Shaping a minibinder for a LytTR family regulator

A cysteine, set in a beta strand near several greasy side chains, marks the site studied here. The target is a LytTR family transcriptional regulator from Spirosoma profusum, possibly just one domain of it, and the binder is a helical miniprotein of 87 residues. All structures and outcomes below are computer predictions, untested by experiment.

Target sequence: METIELRGTKSRRRVEIRFIEYCVSDGNYTYVYLKGEQPVLMAKTLLRFAEQLPNFIRIHKGTLVNPAHIIGHRSQKGNVLVCLSGDRALLVSRRRATGFRQQLFGQTN

Starting binder sequence: NNKKGGEGFSREEKARFAVNFMRIQKSRIASWAKKGETKKALALIKGVKAHVFAVEEVVKKMSPKDREEFEKLYREILEIEKKIKAQ

This is the structural model for those sequences.
């Protein structure tokens, strides 16, 4: 099982990467949204955290998504509306939609 | 009546997505396995297992008919894995 360390404000814990649904930047902090629990706030930038998660897809400036939790998507005038397993829908901006599709389907190295 | 779906995807759309993913991946896995491309087949099977874990709650809320299809497709994929690993 692939795991990663989350450095919360009060403690450290290791989680399996499959539990991570998506991550959202909040200044110099990152909210990590986990399957079945409250989000964890980390004292680490999204950019630095993303380096540990090379398979995750950046859908806009402040959001990184685990492709394992993408269950579907729909095109909207060049944008993409993404359906996540955790009962959430996220919008990929028109600017990032092409890169998103390439990362999800055709994959660049 | 659940009214929280107005801005996203309906329960029925989520079910359709979850089952369609299984259909597509089973077809791809079977094709790679038939060609002897076992590493590619196993990589896709790993992705299927991640999907099954991720959509657990969607599967619980599916119609019985959709759930039966989802589970059947997963069993078929696991049989392919078993044959590959028995080599």
């Amino acid at each position: 099982m692939e795991t990663i360390e989350l450095r919360g404000t009060k403690s450290r814990r290791r989680v399996e990467i499959r539990f991570i649904e998506y991550c959202v930047s909040d200044g110099n902090y990152t909210y990590v949204y986990l399957k079945g629990e409250q989000p964890v706030l980390m004292a680490k930038t999204l950019l630095r955290f993303a380096e540990q998660l090379p398979n995750f897809i950046r859908i806009h400036k402040g959001t990184l998504v685990n492709p394992a939790h993408i269950i579907g998507h729909r095109s909207q005038k060049g944008n993409v509306l993404v359906c996540l397993s955790g009962d959430r829908a996220l919008l990929v901006s028109r600017r990032r939609a092409t890169g998103f599709r390439q990362q999800l389907f055709g994959q660049t190295n | 009546n659940n009214k929280k779906g107005g801005e996203g995807f309906s329960r029925e759309e989520k079910a359709r997505f979850a089952v369609n993913f299984m259909r597509i991946q089973k077809s791809r896995i079977a094709s790679w396995a038939k060609k002897g491309e076992t590493k590619k087949a196993l990589a896709l099977i790993k992705g299927v297992k991640a999907h099954v874990f991720a959509v657990e709650e969607v599967v619980k809320k599916m119609s019985p008919k959709d759930r039966e299809e989802f589970e059947k497709l997963y069993r078929e994929i696991l049989e392919i894995e078993k044959k590959i690993k028995a080599q």

At the outset, the binder's Phe9, in a loop, and Glu13, Lys14 and Phe17, in its first helix, meet the target around Ile71, Arg74 and Cys83. Its second helix reaches from that region to the target's Arg18, Phe19 and Lys35. Each round makes one swap in the binder and compares it with the current lead, initially the starting design.

Round 1 changes phenylalanine 53 to isoleucine, which is predicted to weaken binding. From the second helix, Phe53 rests against the target's Arg18, Phe19 and Lys35, whereas isoleucine touches only Arg18. A flat ring can lie along the long arginine and lysine side chains while meeting another ring, and a short, branched group probably cannot span them.

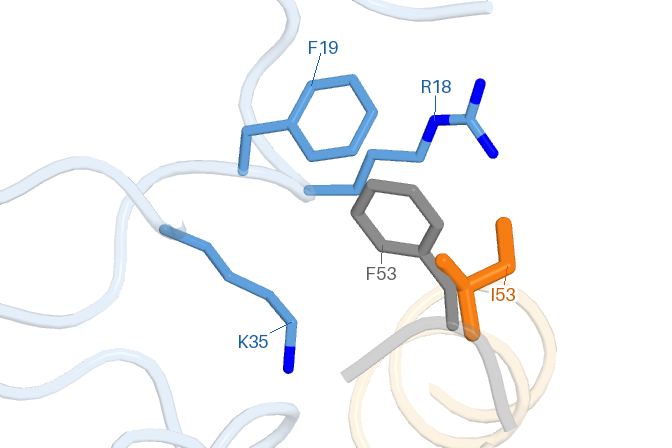
Phenylalanine 53 to isoleucine, with the old side chain in gray, the new one in orange and the target's Arg18, Phe19 and Lys35 in blue. Only one of the repeated predictions is pictured each time, with dashes for its possible hydrogen bonds; only those that persist from model to model count as bonds in the text.

Round 2 turns glutamate 56 to leucine, and the variant scores below the current lead. Glu56, one turn along the same helix, forms a salt bridge with the target's Lys35. Leucine finds no lasting partner, and the binder shifts on the target, suggesting that the charge pair helps hold this helix in place.

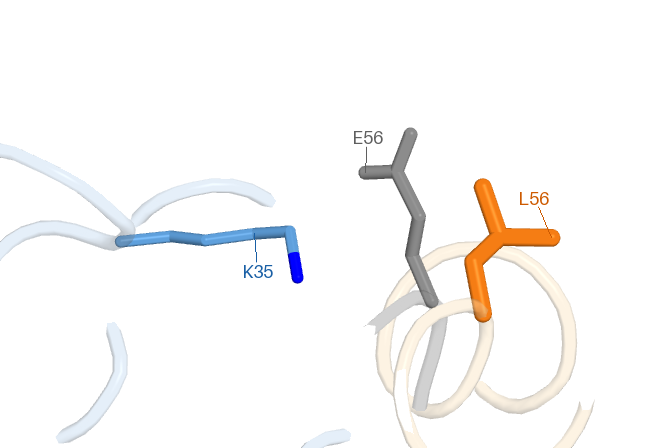
Glutamate 56 to leucine, shown with the target's Lys35.

In round 3, phenylalanine 53 to leucine is predicted to impair binding severely. Leucine stays against the target's Arg18 and makes a backbone hydrogen bond to Lys35, but no longer packs against Phe19 or Lys35. Hydrophobic character alone seems a poor substitute for the ring.

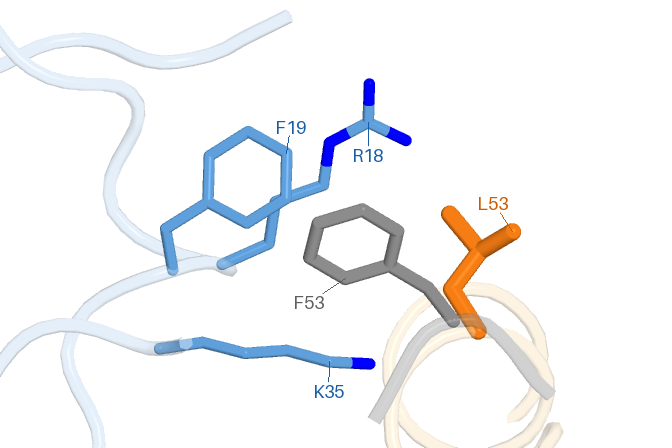
Phenylalanine 53 to leucine beside the target's Arg18, Phe19 and Lys35.

Round 4 tries glutamate 13 to aspartate, a swap predicted to diminish binding. Glu13, on the first helix, forms a salt bridge with the target's Arg74, which aspartate only grazes. The charge is the same but the side chain is one carbon shorter, so reach is the likely problem.

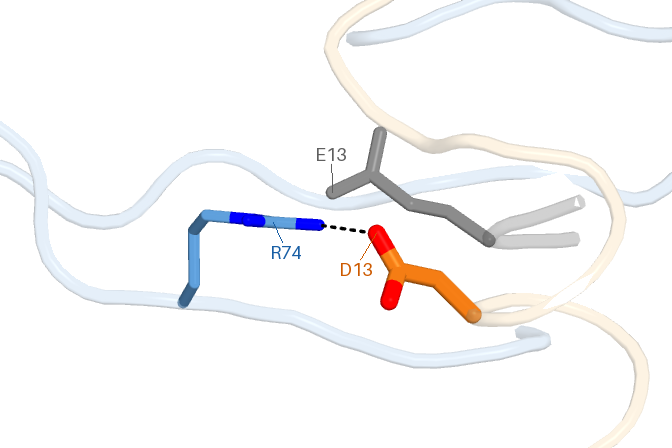
Glutamate 13 to aspartate, with the target's Arg74.

With phenylalanine 53 to methionine, round 5 scores far below the current lead. The binder cannot be placed on the target with confidence, so there are no reliable new contacts to read. A flexible chain may be unable to supply the rigid face that phenylalanine offers the target's Arg18, Phe19 and Lys35.

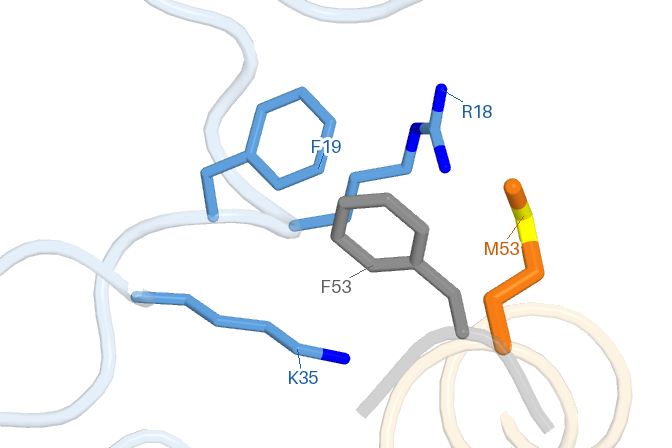
Phenylalanine 53 to methionine near the target's Arg18, Phe19 and Lys35.

Round 6 changes valine 19 to isoleucine and is predicted to improve binding, so this variant becomes the current lead. Neither side chain at this first-helix position makes steady contact with the target. Farther along, the binder's Arg28 gains a hydrogen bond to the backbone of the target's Phe105 and packs against Gly106. The extra carbon may adjust how the helix sits, though the contacts do not show how.

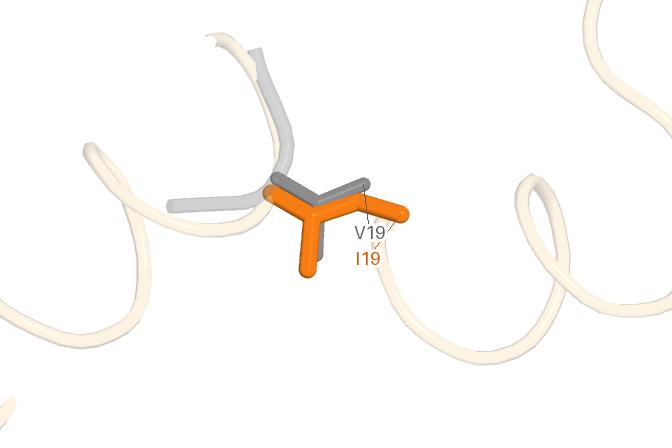
Valine 19 to isoleucine, with the old binder laid onto the new pose and no target residue near enough to draw.

Glycine 47 to phenylalanine, in round 7, is predicted to boost binding and joins Ile19 in the current lead. Glycine offers the target nothing from this part of the second helix, while the new ring lies against the target's Pro67 and Ala68. Covering these small nonpolar residues plausibly outweighs the loss of packing between the binder's Arg28 and the target's Gly106. Replacing glycine may also steady the helix.

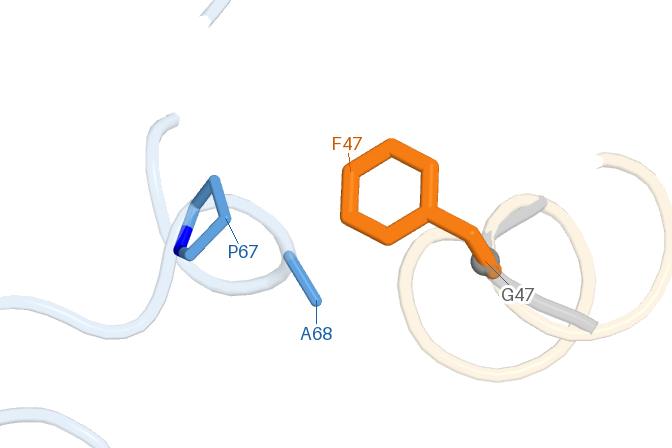
Glycine 47 to phenylalanine, with the target's Pro67 and Ala68.

Round 8 takes phenylalanine 53 to asparagine, which is predicted to weaken binding greatly. The small polar residue makes a backbone hydrogen bond to the target's Lys35 but retains none of the ring's packing. The binder shifts, and its Phe21 leaves the target's Phe105, so the disturbance extends to the other helix.

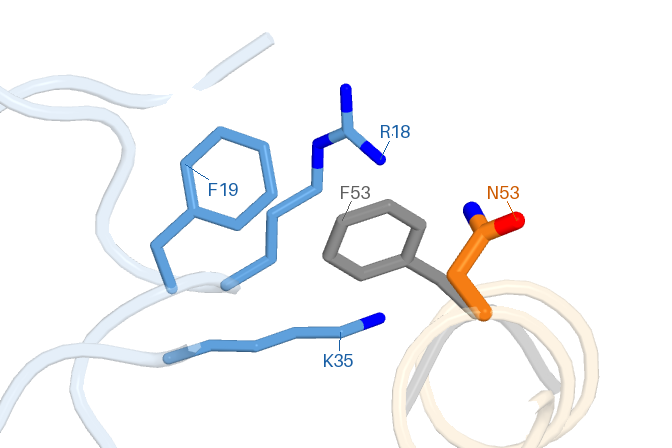
Phenylalanine 53 to asparagine beside the target's Arg18, Phe19 and Lys35.

In round 9, valine 55 to alanine scores above the current lead and is kept along with Ile19 and Phe47. Val55, in the second helix, packs against the target's Ile71, whereas alanine just brushes it. Less contact does not itself explain the gain. Alanine favors helices more than valine does, and its small size may let neighboring residues settle more comfortably.

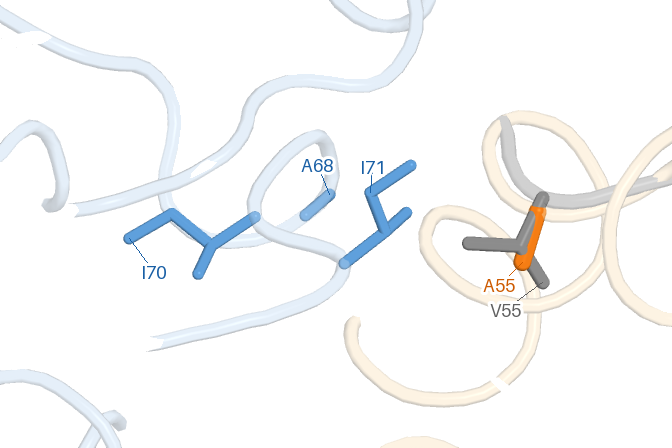
Valine 55 to alanine, shown with the target's Ala68, Ile70 and Ile71.

Round 10 changes histidine 51 to phenylalanine and leaves predicted binding about the same, so the current lead stands. His51, also in the second helix, forms a hydrogen bond to the backbone of the target's Ala68. Phenylalanine cannot make that bond and only skims Ala68, Ile70 and Ile71. The bond is apparently dispensable when another ring occupies the space.

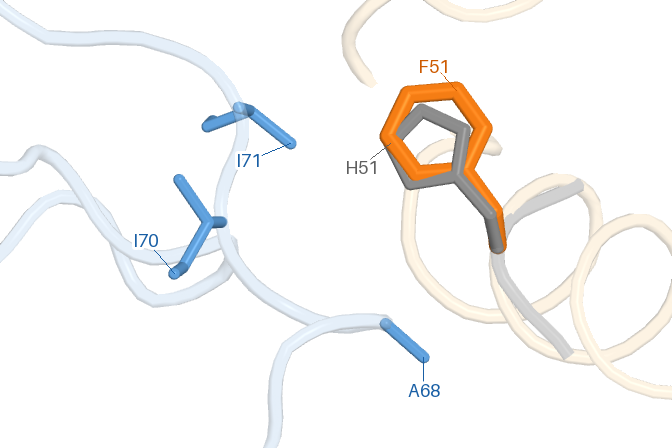
Histidine 51 to phenylalanine, with the target's Ala68, Ile70 and Ile71.

Round 11 swaps lysine 14 to tyrosine, which is predicted to impair binding. From the first helix, Lys14 lies against the target's Ile71 and forms a salt bridge with Asp87. Tyrosine keeps the Ile71 contact, adds Cys83 and forms a hydrogen bond to the backbone of Leu84, but gives up the charge pair. Elsewhere, the binder's His51 gains the target's Ile71, while its Phe17 and Ile24 lose the target's Ile70 and Phe105, respectively. The new contacts apparently fail to repay these losses.

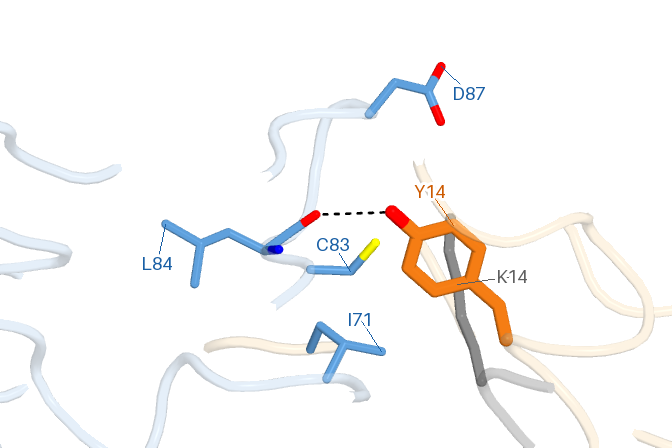
Lysine 14 to tyrosine among the target's Ile71, Cys83, Leu84 and Asp87.

Histidine 51 to valine, in round 12, scores far below the current lead. Valine packs against the target's Ala68 in place of the hydrogen bond, and the binder moves. Its Phe9, Phe17 and Ile24 lose touch with the target's Gly72, Ile70 and Phe105, respectively. Since phenylalanine is tolerated without the bond, the likelier fault is valine's small, branched shape.

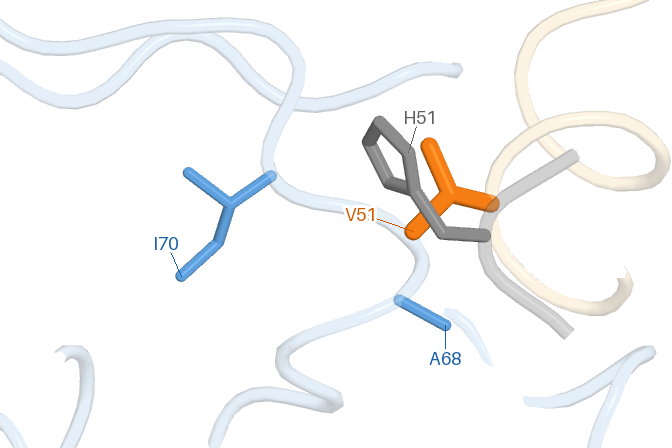
Histidine 51 to valine next to the target's Ala68 and Ile70.

Round 13 changes phenylalanine 9 to glycine and is predicted to diminish binding sharply. Phe9 reaches from its loop onto the target's strands, touching Gly72, His73, Arg74, Leu81, Val82 and Cys83. Glycine holds none of these contacts, which suggests that the ring anchors the loop by covering a broad, partly nonpolar patch.

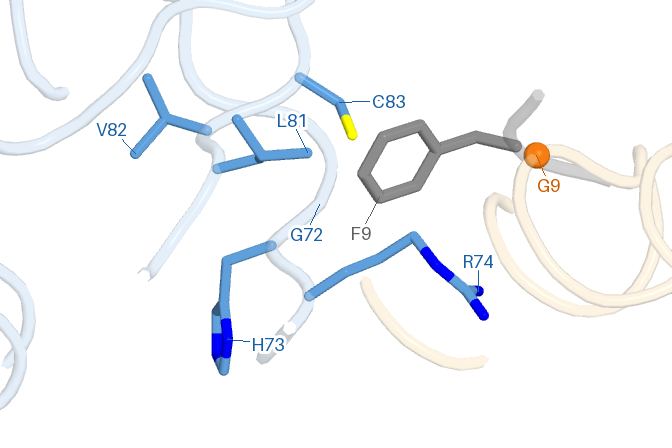
Phenylalanine 9 to glycine, with the target's Gly72, His73, Arg74, Leu81, Val82 and Cys83.

In round 14, asparagine 2 to isoleucine makes no appreciable difference to predicted binding and is not kept. This position lies in the loop at the start of the binder, and neither residue engages the target steadily. A hydrophobic group probably adds little without a surface to settle on.

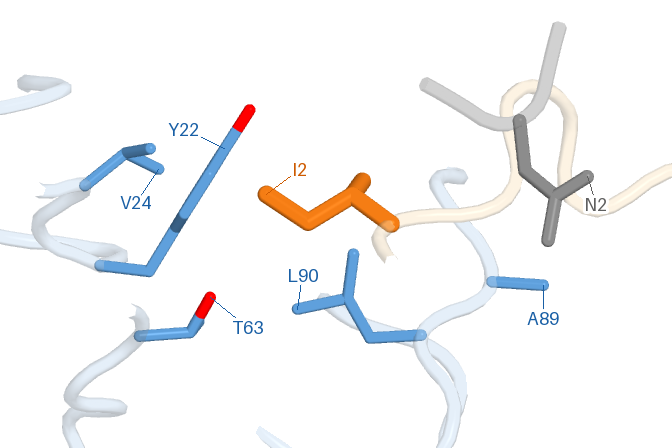
Asparagine 2 to isoleucine, with the old binder laid onto the new pose and the target's Tyr22, Val24, Thr63, Ala89 and Leu90 drawn.

Round 15 tries phenylalanine 17 to tyrosine, which scores about level with the current lead and does not replace it. From the first helix, either ring touches the target's Ile70, Ile71, Gly72, His73, Leu104 and Phe105. There seems to be room for the hydroxyl, but no benefit from it.

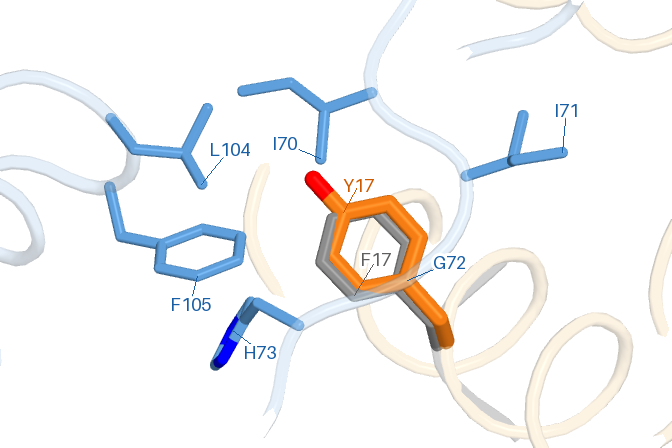
Phenylalanine 17 to tyrosine amid the target's Ile70, Ile71, Gly72, His73, Leu104 and Phe105.

Round 16 changes phenylalanine 53 to arginine and is predicted to weaken binding drastically. No trustworthy arrangement of the complex emerges. Besides removing the ring, the swap would bring a positive charge close to the target's Arg18 and Lys35, where repulsion is likely.

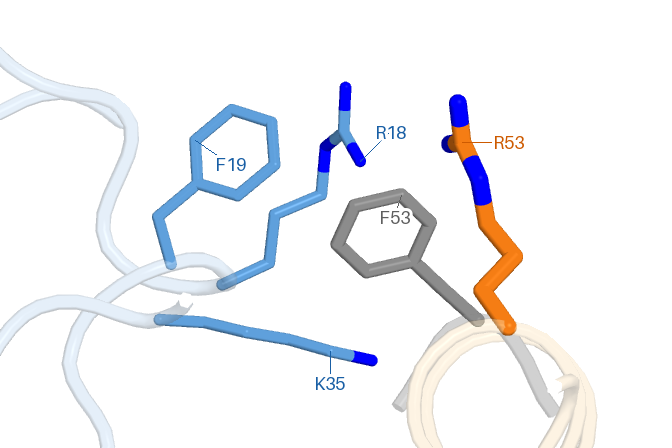
Phenylalanine 53 to arginine near the target's Arg18, Phe19 and Lys35.

With histidine 51 to aspartate, round 17 scores far below the current lead. The binder's placement is again too uncertain to read contacts from. Aspartate lacks the bulk of a ring and, unprotonated, cannot donate a hydrogen bond to the backbone of the target's Ala68. Its charge may also be costly to bury.

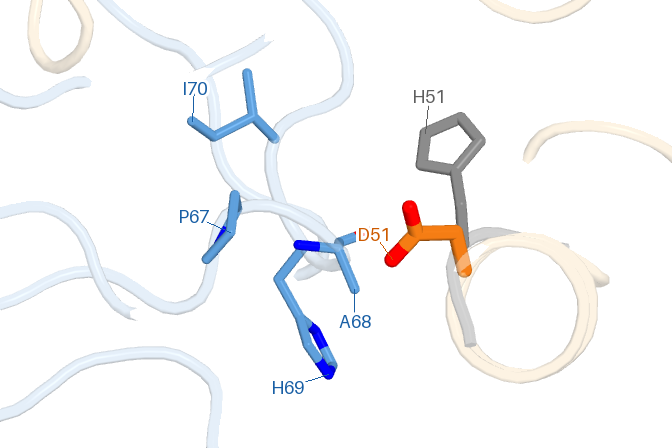
Histidine 51 to aspartate, with the variant laid onto the earlier design's pose beside the target's Pro67, Ala68, His69 and Ile70.

Round 18 applies phenylalanine 53 to leucine to the current lead, now carrying Ile19, Phe47 and Ala55, and is predicted to impair binding heavily. As in round 3, leucine packs only against the target's Arg18 and makes a backbone hydrogen bond to Lys35. The binder's Phe9, Lys14 and His51 pick up the target's Ala89, Cys83 and Ile71, respectively. However, Phe9 loses Gly72 and His73, and the binder's Gly8 loses its backbone hydrogen bond to the target's Arg74. The retained swaps do not appear to make the ring any less necessary.

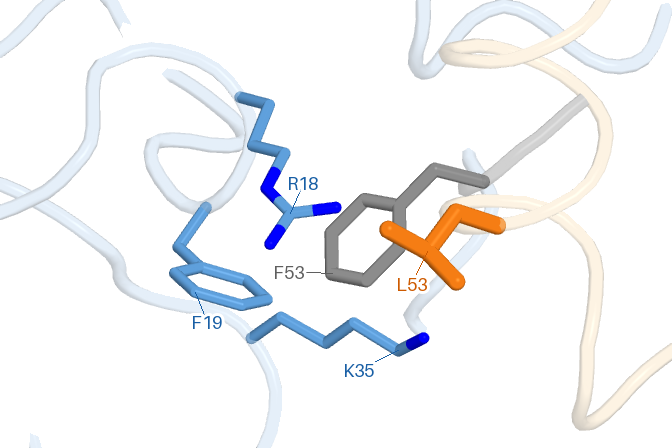
Phenylalanine 53 to leucine in round 18, with the target's Arg18, Phe19 and Lys35.

The best design overall is the lead from round 9, combining valine 19 to isoleucine, glycine 47 to phenylalanine and valine 55 to alanine. It scores far above the starting design, and its interface is predicted with confidence.

Final binder sequence: NNKKGGEGFSREEKARFAINFMRIQKSRIASWAKKGETKKALALIKFVKAHVFAAEEVVKKMSPKDREEFEKLYREILEIEKKIKAQ

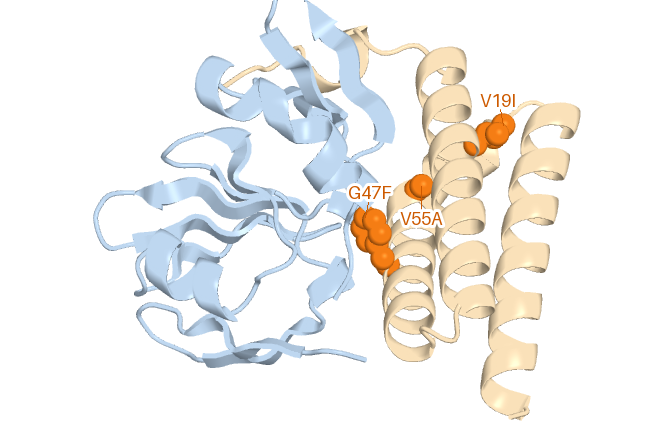
The final complex, with the target in pale blue, the binder in pale orange and the side chains that differ from the start as orange spheres.

For this target, the predictions favor a binder that lays aromatic rings on several patches: Phe9 on the strands around the target's Cys83, Phe47 on Pro67 and Ala68, and Phe53 against Arg18, Phe19 and Lys35. Binder position 17 accepts phenylalanine or tyrosine, and position 51 histidine or phenylalanine. Around these rings, the predictions favor long charged side chains, with the binder's Glu13, Lys14 and Glu56 facing the target's Arg74, Asp87 and Lys35. They also prefer a small alanine at binder position 55 and isoleucine at 19, away from the interface, while the binder's Phe21, Ile24 and Arg28 meet the target's Phe105.

The changes the predictions argue against are replacing Phe53 with an aliphatic, polar or positive residue, stripping the ring from position 9, putting valine or aspartate at 51, shortening Glu13, and trading the charge at 14 or 56 for an uncharged side chain.